# Reshaping a minibinder's interface with a KEOPS complex subunit

The surface this binder covers has two parts: a helical face where hydrophobic side chains lie beside acidic ones, and a neighbouring strand whose backbone is available for hydrogen bonding. It belongs to a KEOPS complex subunit from unclassified Candidatus Bathyarchaeota.

Target sequence: MEMEAEILLKYANRREAEAVARAVSPDNVKVPCGLSVETKASGSKVFTTISYSGERVGTFISTIDDLLSCISVAERTFSAIKRSI

Starting minibinder, 94 residues: NKELEEIVKELLNLLLKIAKFLLERGGSTSPSIDEEGHIEFEPDVEISIRIRKFRSRYESEEEKEERKRLLNALRELYRENIEEVKEEVEKEKQ

Modelled complex:
């Protein structure tokens, strides 16, 4: 079974995009066999590609779920000023 | 069968989490789900998630019918569950 996800996020500026991309792209984490995850920042955009070739759909799905959670945390960290209310 | 049901449950949970993520950013919760298995949320929210159509090199007629049943079940379950997610997000804004 082969599945792929492409996630494109747009930010206000290059610095925020690069910070988010760094936060969700740990350099030393090994991925399970058959799974490929790549995150790039380009200008003010962050692009993540997830490819999976294997028998466990749950591996692919949990990878996307974890990614979205990491993105939310990264965004909250850089948007803490907005919580002043 | 059990494998199909598990796949539908996992995909549904994923789509609802994506929808919640988009709702918190002011985005659309109306994904398109085509017959090839491409699932795409509207690009006007600047988040686009696609599951590519390459699931196997060859697909039998039985496998094709099973995929269609999976996608139809996913569409129906999503429609039934998305309103509760919208209410949950609205409560969190208060």
């Amino acid at each position: 079974m082969e599945m792929e996800a492409e996630i494109l996020l747009k930010y206000a500026n290059r610095r925020e995009a690069e910070a988010v991309a760094r936060a969700v792209s740990p350099d030393n984490v090994k991925v399970p066999c058959g799974l490929s995850v790549e995150t790039k920042a380009s200008g003010s955009k962050v692009f993540t590609t997830i490819s999976y070739s294997g028998e466990r759909v749950g591996t692919f799905i949990s990878t996307i779920d974890d990614l979205l959670s990491c993105i939310s945390v990264a965004e909250r960290t850089f948007s803490a000023i907005k919580r002043s209310i | 069968n059990k494998e199909l049901e598990e796949i539908v449950k996992e995909l549904l949970n994923l789509l609802l989490k994506i929808a919640k993520f988009l709702l918190e950013r002011g985005g659309s919760t109306s994904p398109s789900i085509d017959e090839e298995g491409h699932i795409e949320f509207e690009p006007d929210v600047e988040i686009s998630i696609r599951i590519r159509k390459f699931r196997s090199r060859y697909e039998s007629e039985e496998e094709k019918e099973e995929r269609k049943r999976l996608l139809n079940a996913l569409r129906e379950l999503y429609r039934e569950n998305i309103e509760e997610v919208k209410e949950e997000v609205e409560k969190e804004k208060q």

The structures and binding outcomes here are all computed by a model, not measured.

The binder's first helix follows the helical face. I7 rests on target V57, L14 on target I61 and I64, and F21 on target L9, L68 and I71, while K17 and R25 form salt bridges with target D65 and E75. On the binder's third strand, R50 and R52 pair with target E6 and E4.

Each trial is compared with the baseline, the best design so far. Residues belong to the binder unless marked as the target's.

## Trial 1: E10R/E46Q

With E10R/E46Q, computed binding stays about the same. In the first helix, E10 hydrogen-bonds to the backbone of target G58, whereas arginine lies against target I61. Loop position 46 trades faint contact with target L8 and K10 for equally faint contact with target E6. Neither glutamate appears essential, and the baseline stands.

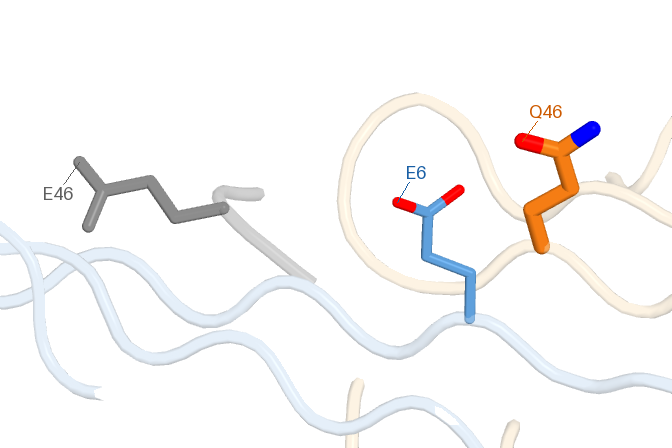
E46Q near target E6, with the old binder laid onto the new pose: old side chain gray, new one orange, target residues blue. Here and below, any dashes link polar atoms that lie close in one sampled model; the text follows the consensus of the predictions, so the two can differ.

## Trial 2: E10R/S48R

E10R/S48R scores level with the baseline and is not kept. R10 again exchanges a hydrogen bond for contact with target I61. On the third strand, R48 only grazes target E6, as serine did. Placing opposite charges near each other does not guarantee a salt bridge.

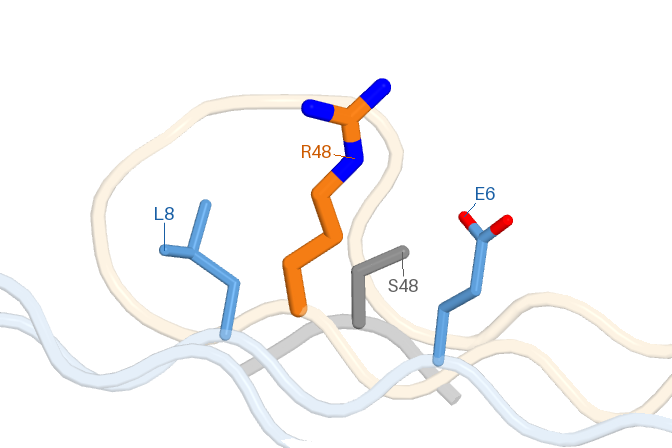
S48R beside target E6 and L8.

## Trial 3: F21N/E46W

Predicted affinity falls sharply with F21N/E46W. The phenylalanine ring sat among target L9, L68 and I71, but the small, polar asparagine merely brushes target S72. W46 gains contact with target L8. The vacated hydrophobic patch is the likelier cause, although the two replacements are not tested separately.

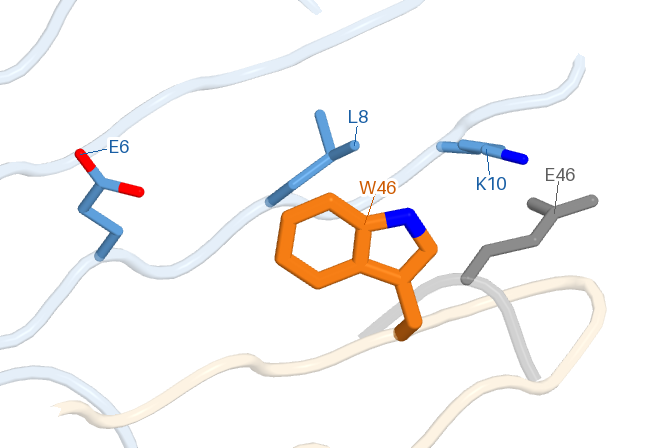
E46W with target E6, L8 and K10.

## Trial 4: I18W/F21R

I18W/F21R is expected to hurt. In the first helix, I18 hardly reached target L68, while tryptophan covers target I7, L9 and L68. R21 leaves the hydrophobic patch for a salt bridge with target E75, and D44 gains a backbone hydrogen bond with target K10. These gains apparently cannot make up for the phenylalanine.

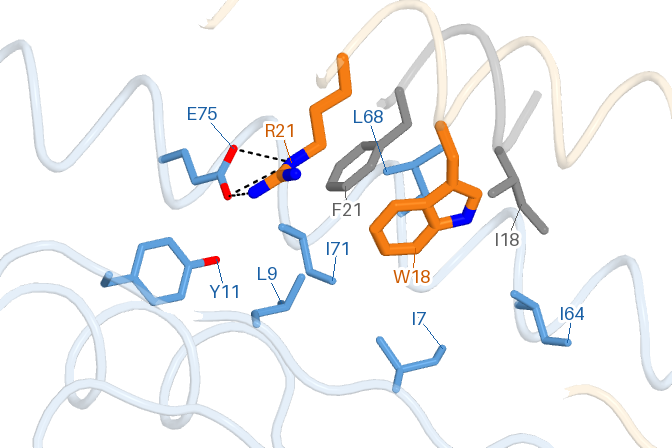
F21R and I18W among target I7, L9, Y11, I64, L68, I71 and E75.

## Trial 5: E46M/I82V

E46M/I82V leaves predicted affinity essentially unchanged. Unlike the loosely placed glutamate, M46 leans on target L8 and hydrogen-bonds with it, backbone to backbone. Position 82, in the second helix, has no lasting target contact before or after. The contacts do not explain why the closer fit brings no gain.

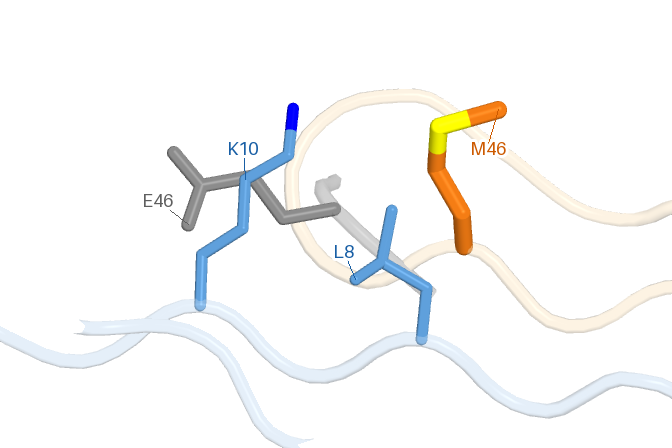
E46M next to target L8 and K10.

## Trial 6: R25M/R50Y

R25M/R50Y scores far below the baseline. M25 still touches target E75, and Y50 lies across target E4 and E6 with a backbone hydrogen bond to the former. Both arginine salt bridges are gone, however, which suggests that neutral contact is a poor substitute for positive charge at one or both sites.

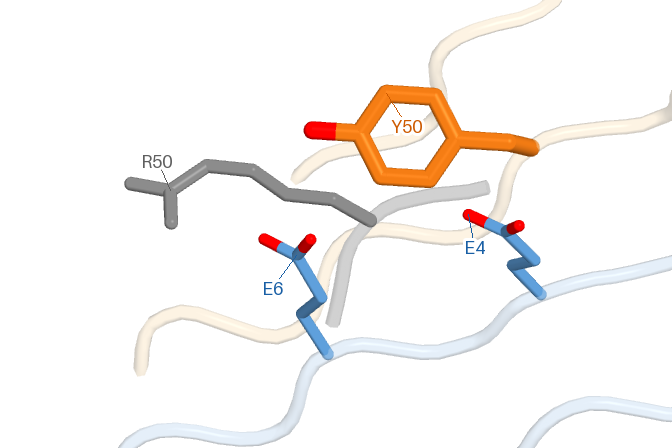
R50Y with target E4 and E6, the old binder superimposed on the new pose.

## Trial 7: I7L/R25K

Computed binding holds steady with I7L/R25K, so the baseline remains. L7 keeps isoleucine's contact with target V57 and also reaches target M1. K25 preserves the salt bridge with target E75. Each replacement retains the original chemistry, which probably explains the tolerance.

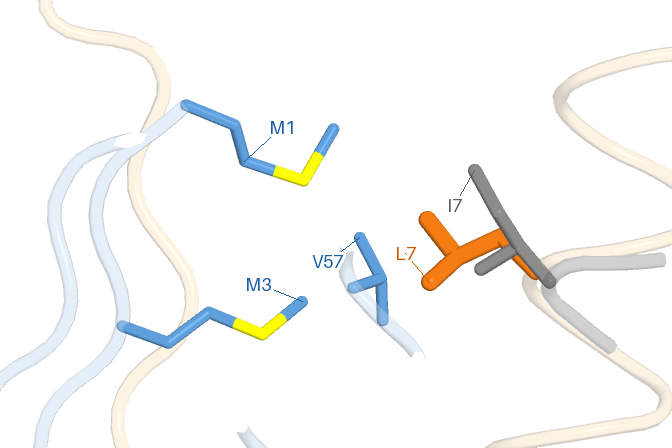
I7L near target M1, M3 and V57.

## Trial 8: E10R/E83K

E10R/E83K is expected to make little difference. This time R10 rests against target G58, in place of glutamate's hydrogen bond to that backbone. Position 83 in the second helix makes no stable target contact with either charge. Neither replacement is carried forward.

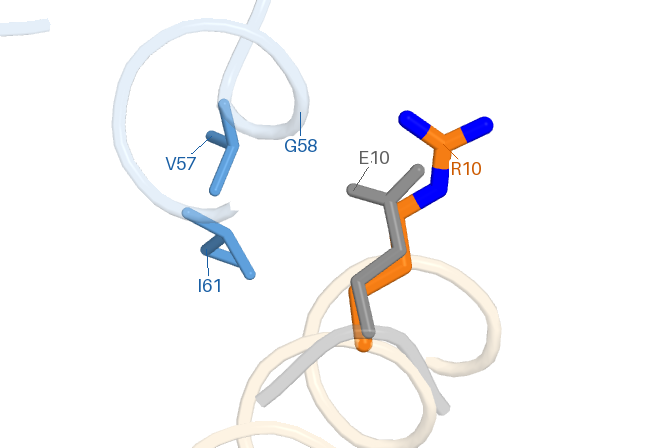
E10R beside target V57, G58 and I61.

## Trial 9: K17P/S48K

K17P/S48K scores about even with the baseline. Proline gives up the salt bridge with target D65 and only skims that residue and target L68. Meanwhile, position 48 gains a backbone hydrogen bond with target E6, E10 meets target V57, and I18 meets target I64. These additions may offset the lost bridge and proline's usual cost within a helix.

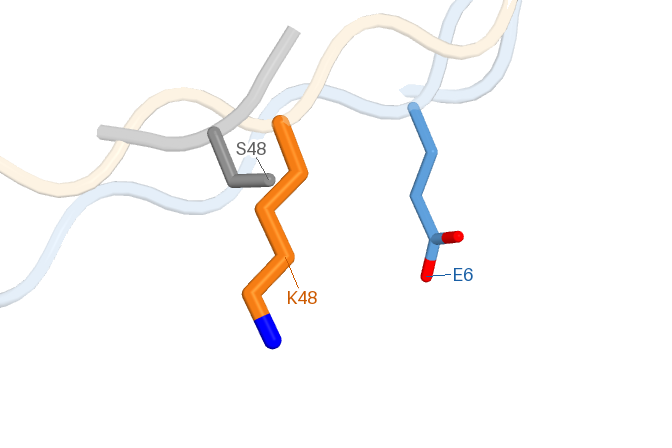
S48K alongside target E6.

## Trial 10: E10N/R25V

Computed binding goes down steeply with E10N/R25V. N10 swaps the hydrogen bond to target G58 for contact with target I61, much as arginine did without penalty. Valine, short and uncharged, loses the salt bridge and scarcely reaches target E75. Since lysine was tolerated there, the missing charge at position 25 is the main suspect.

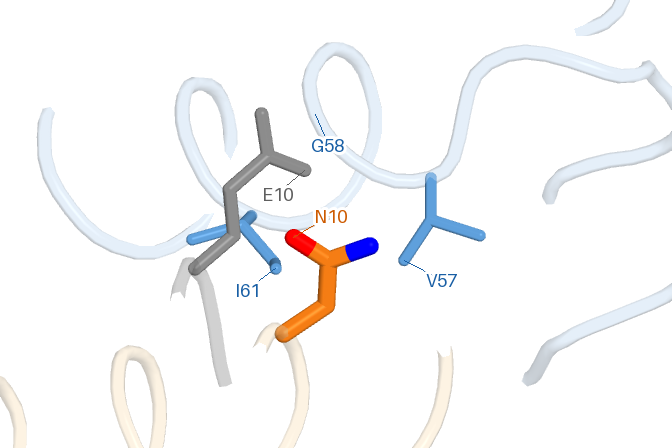
E10N with target V57, G58 and I61.

## Trial 11: F21I/R50H

Predicted affinity falls with F21I/R50H. Isoleucine keeps contact with target L68 but misses target L9 and I71, so hydrophobicity without the ring's reach may be insufficient. H50 makes a backbone hydrogen bond with target E4 but lacks the salt bridge to target E6. Either loss could contribute.

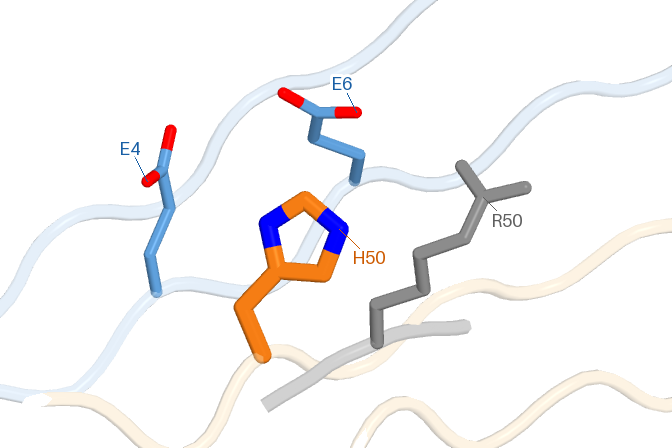
R50H near target E4 and E6.

## Trial 12: E46D/I49V

E46D/I49V has no clear effect on computed binding. D46 turns a glancing contact with target K10 into a backbone hydrogen bond. On the third strand, V49 sits against target I7, where isoleucine only brushed target A5. Both shorter side chains seem acceptable, but the starting design remains the baseline.

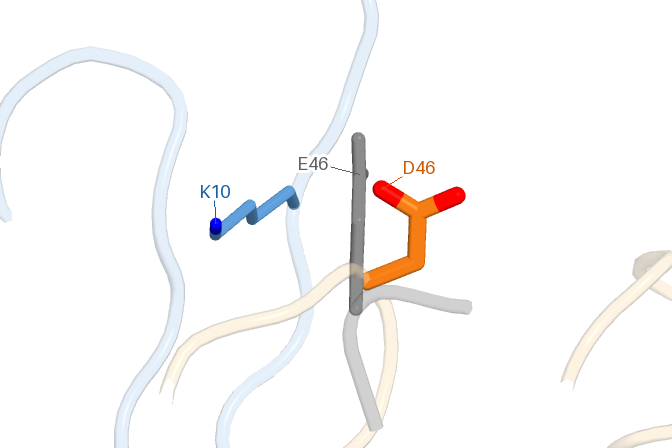
E46D beside target K10.

## Trial 13: V45P/K53M

Predicted affinity rises with V45P/K53M, and both replacements enter the baseline. Neither loop position had a consistent target contact before; now P45 grazes target L8 and M53 settles against target M3.

The strand between them changes too. S48 and R50 gain backbone hydrogen bonds with target L8 and E6, and I51 moves from target M3 to target I64. Better strand pairing may be the benefit, though neither replacement can be credited alone.

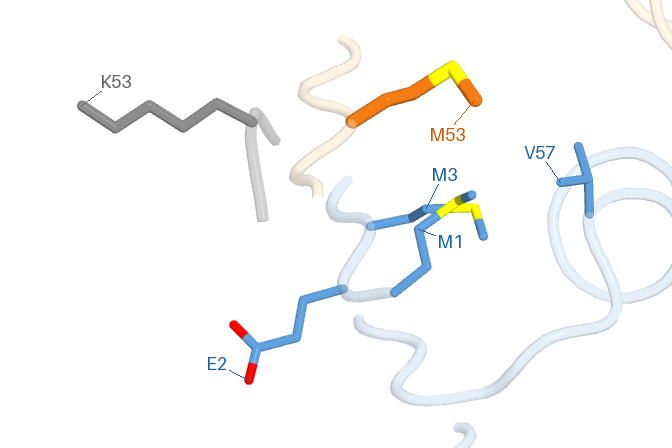
K53M with target M1, E2, M3 and V57, the old binder overlaid on the new pose.

## Trial 14: L14E/R25K

L14E/R25K scores below the new baseline. E14 still touches target I61 and I64, but brings a negative charge onto that hydrophobic surface, close to target D65. K25 keeps its salt bridge and was tolerated earlier, making L14E the probable cause. Elsewhere, I47, S48 and F54 gain contact with target L9, L8 and E4, while E46 loses a salt bridge with target K10.

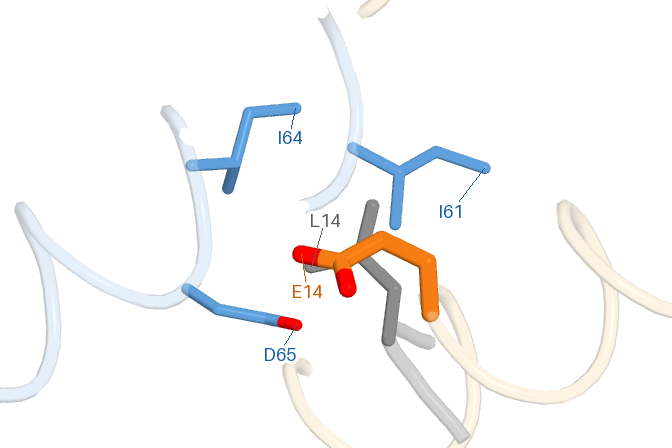
L14E among target I61, I64 and D65.

## Trial 15: K17H/S48R

K17H/S48R is expected to help, and the pair is carried forward. Histidine stays against target D65, replaces the salt bridge with a hydrogen bond, and also contacts target L68. R48 retains serine's backbone hydrogen bond with target L8 and adds packing against that leucine.

Broader coverage of hydrophobic surface is a plausible reason. S48R brought no gain in trial 2, but its partner and the strand pairing both differed, so its share is unclear.

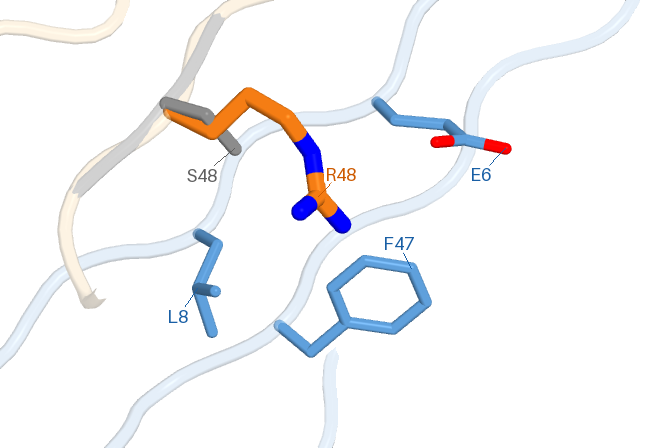
S48R with target E6, L8 and F47.

## Trial 16: E10L/M53P

Computed binding goes up with E10L/M53P, which becomes the baseline. Both positions actually make lighter contact. E10 lay against target I61, while leucine only skims target G58 and I61. P53 gives up methionine's packing and just brushes target M3, V57 and F60.

Nearby, R55 gains contact with target E2 and M3 and a hydrogen bond to the backbone of target S53. Proline may hold the loop in a helpful shape, although L10 could also contribute.

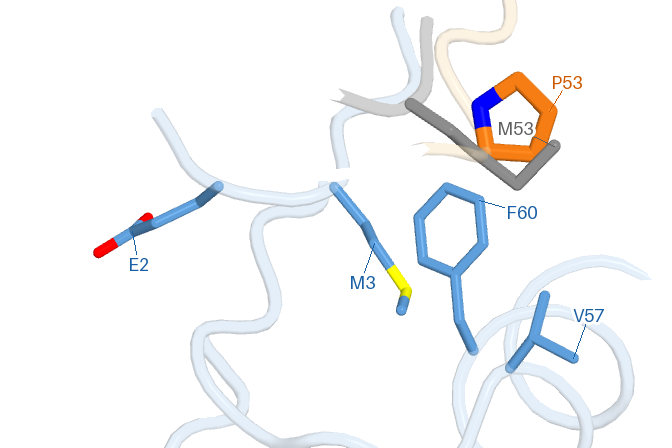
M53P near target E2, M3, V57 and F60.

## Trial 17: I47L/R48F

I47L/R48F scores on a par with the baseline and is not adopted. In the loop, L47 firms up a marginal contact with target L9. F48 keeps the backbone hydrogen bond and packing with target L8 while spreading onto target E6 and F47. Position 48 therefore does not seem to require a positive charge.

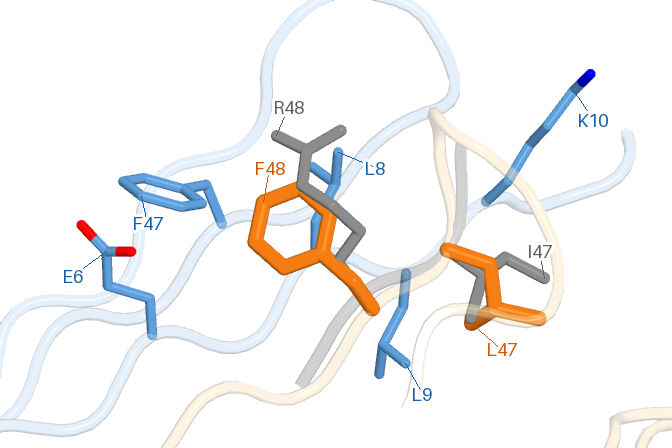
R48F and I47L with target E6, L8, L9, K10 and F47.

## Trial 18: L14G/F21H

Predicted affinity falls a long way with L14G/F21H. Glycine loses leucine's hold on target I61 and I64 and may destabilize the helix. H21 hydrogen-bonds to target D65 and touches target L68 and S69, but leaves target L9 and I71.

The binder also shifts: I7 meets target M1, L10 and L11 meet target V57, L11 leaves target I61, and H17 separates from target D65. The two hydrophobic side chains likely help seat the whole helix.

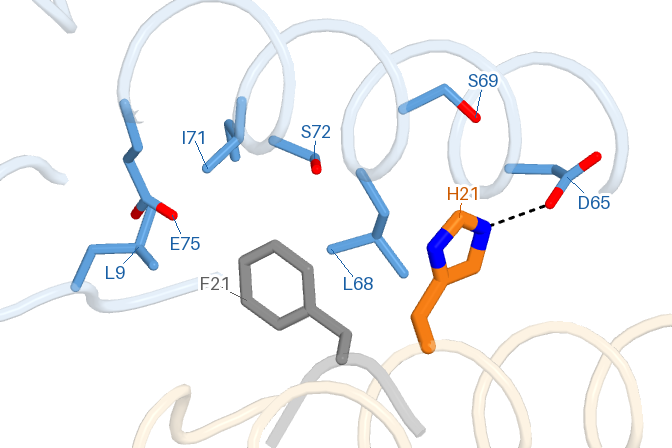
F21H among target L9, D65, L68, S69, I71, S72 and E75.

## Trial 19: R25K/E46D

R25K/E46D leaves computed binding about where it was, and the baseline is retained. K25 drops arginine's hydrogen bond to target S72 but keeps the salt bridge with target E75. D46, like glutamate, pairs with target K10 and K45, and it also lies against the latter. Charge seems to matter more here than exact shape.

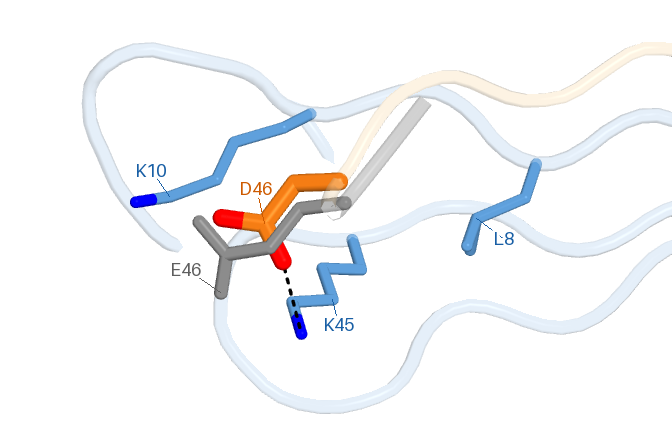
E46D beside target L8, K10 and K45.

## The design with E10L/K17H/V45P/S48R/K53P

The best design comes from trial 16 and includes the replacements of trials 13 and 15, with position 53 passing through methionine to proline. Its predicted binding is far above that of the start, and its interface is modelled with confidence.

Final sequence: NKELEEIVKLLLNLLLHIAKFLLERGGSTSPSIDEEGHIEFEPDPEIRIRIRPFRSRYESEEEKEERKRLLNALRELYRENIEEVKEEVEKEKQ

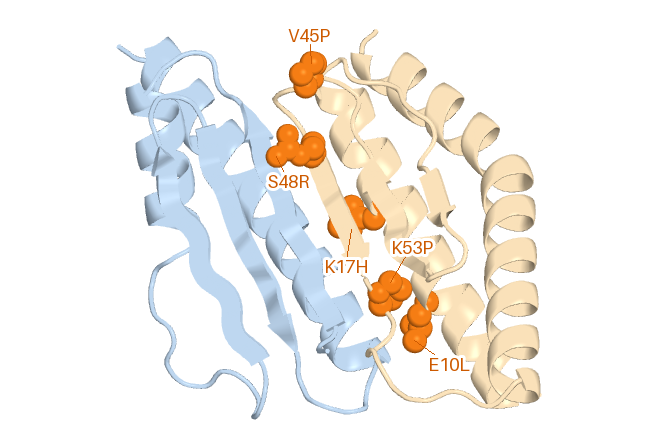
The whole final complex, with the target pale blue, the binder pale orange and side chains that differ from the start as orange spheres.

## What this target wants from a binder

Along the helical face, the predictions favor hydrophobic anchors: leucine at 14 against target I61 and I64, and phenylalanine at 21 across target L9, L68 and I71. Isoleucine or leucine suits position 7. Position 25 does best with arginine or lysine facing target E75, and histidine fits at 17 beside target D65 and L68.

Along the strand, the predictions favor backbone pairing of positions 48, 50 and 52 with target L8, E6 and E4. Arginines at 50 and 52 complement the glutamates, while I49 and I51 supply hydrophobic contact. The best design flanks this strand with prolines at 45 and 53, places an acidic residue at 46 by target K10 and K45, and pairs R55 with target E55.

Because the replacements came in pairs, individual preferences remain inferences. The predictions argue against replacing F21, putting an acid or glycine at 14, or removing the positive charge at 25 and possibly 50. They favor keeping those anchors while refining the strand and its loops, since extra contacts alone often leave computed binding unchanged.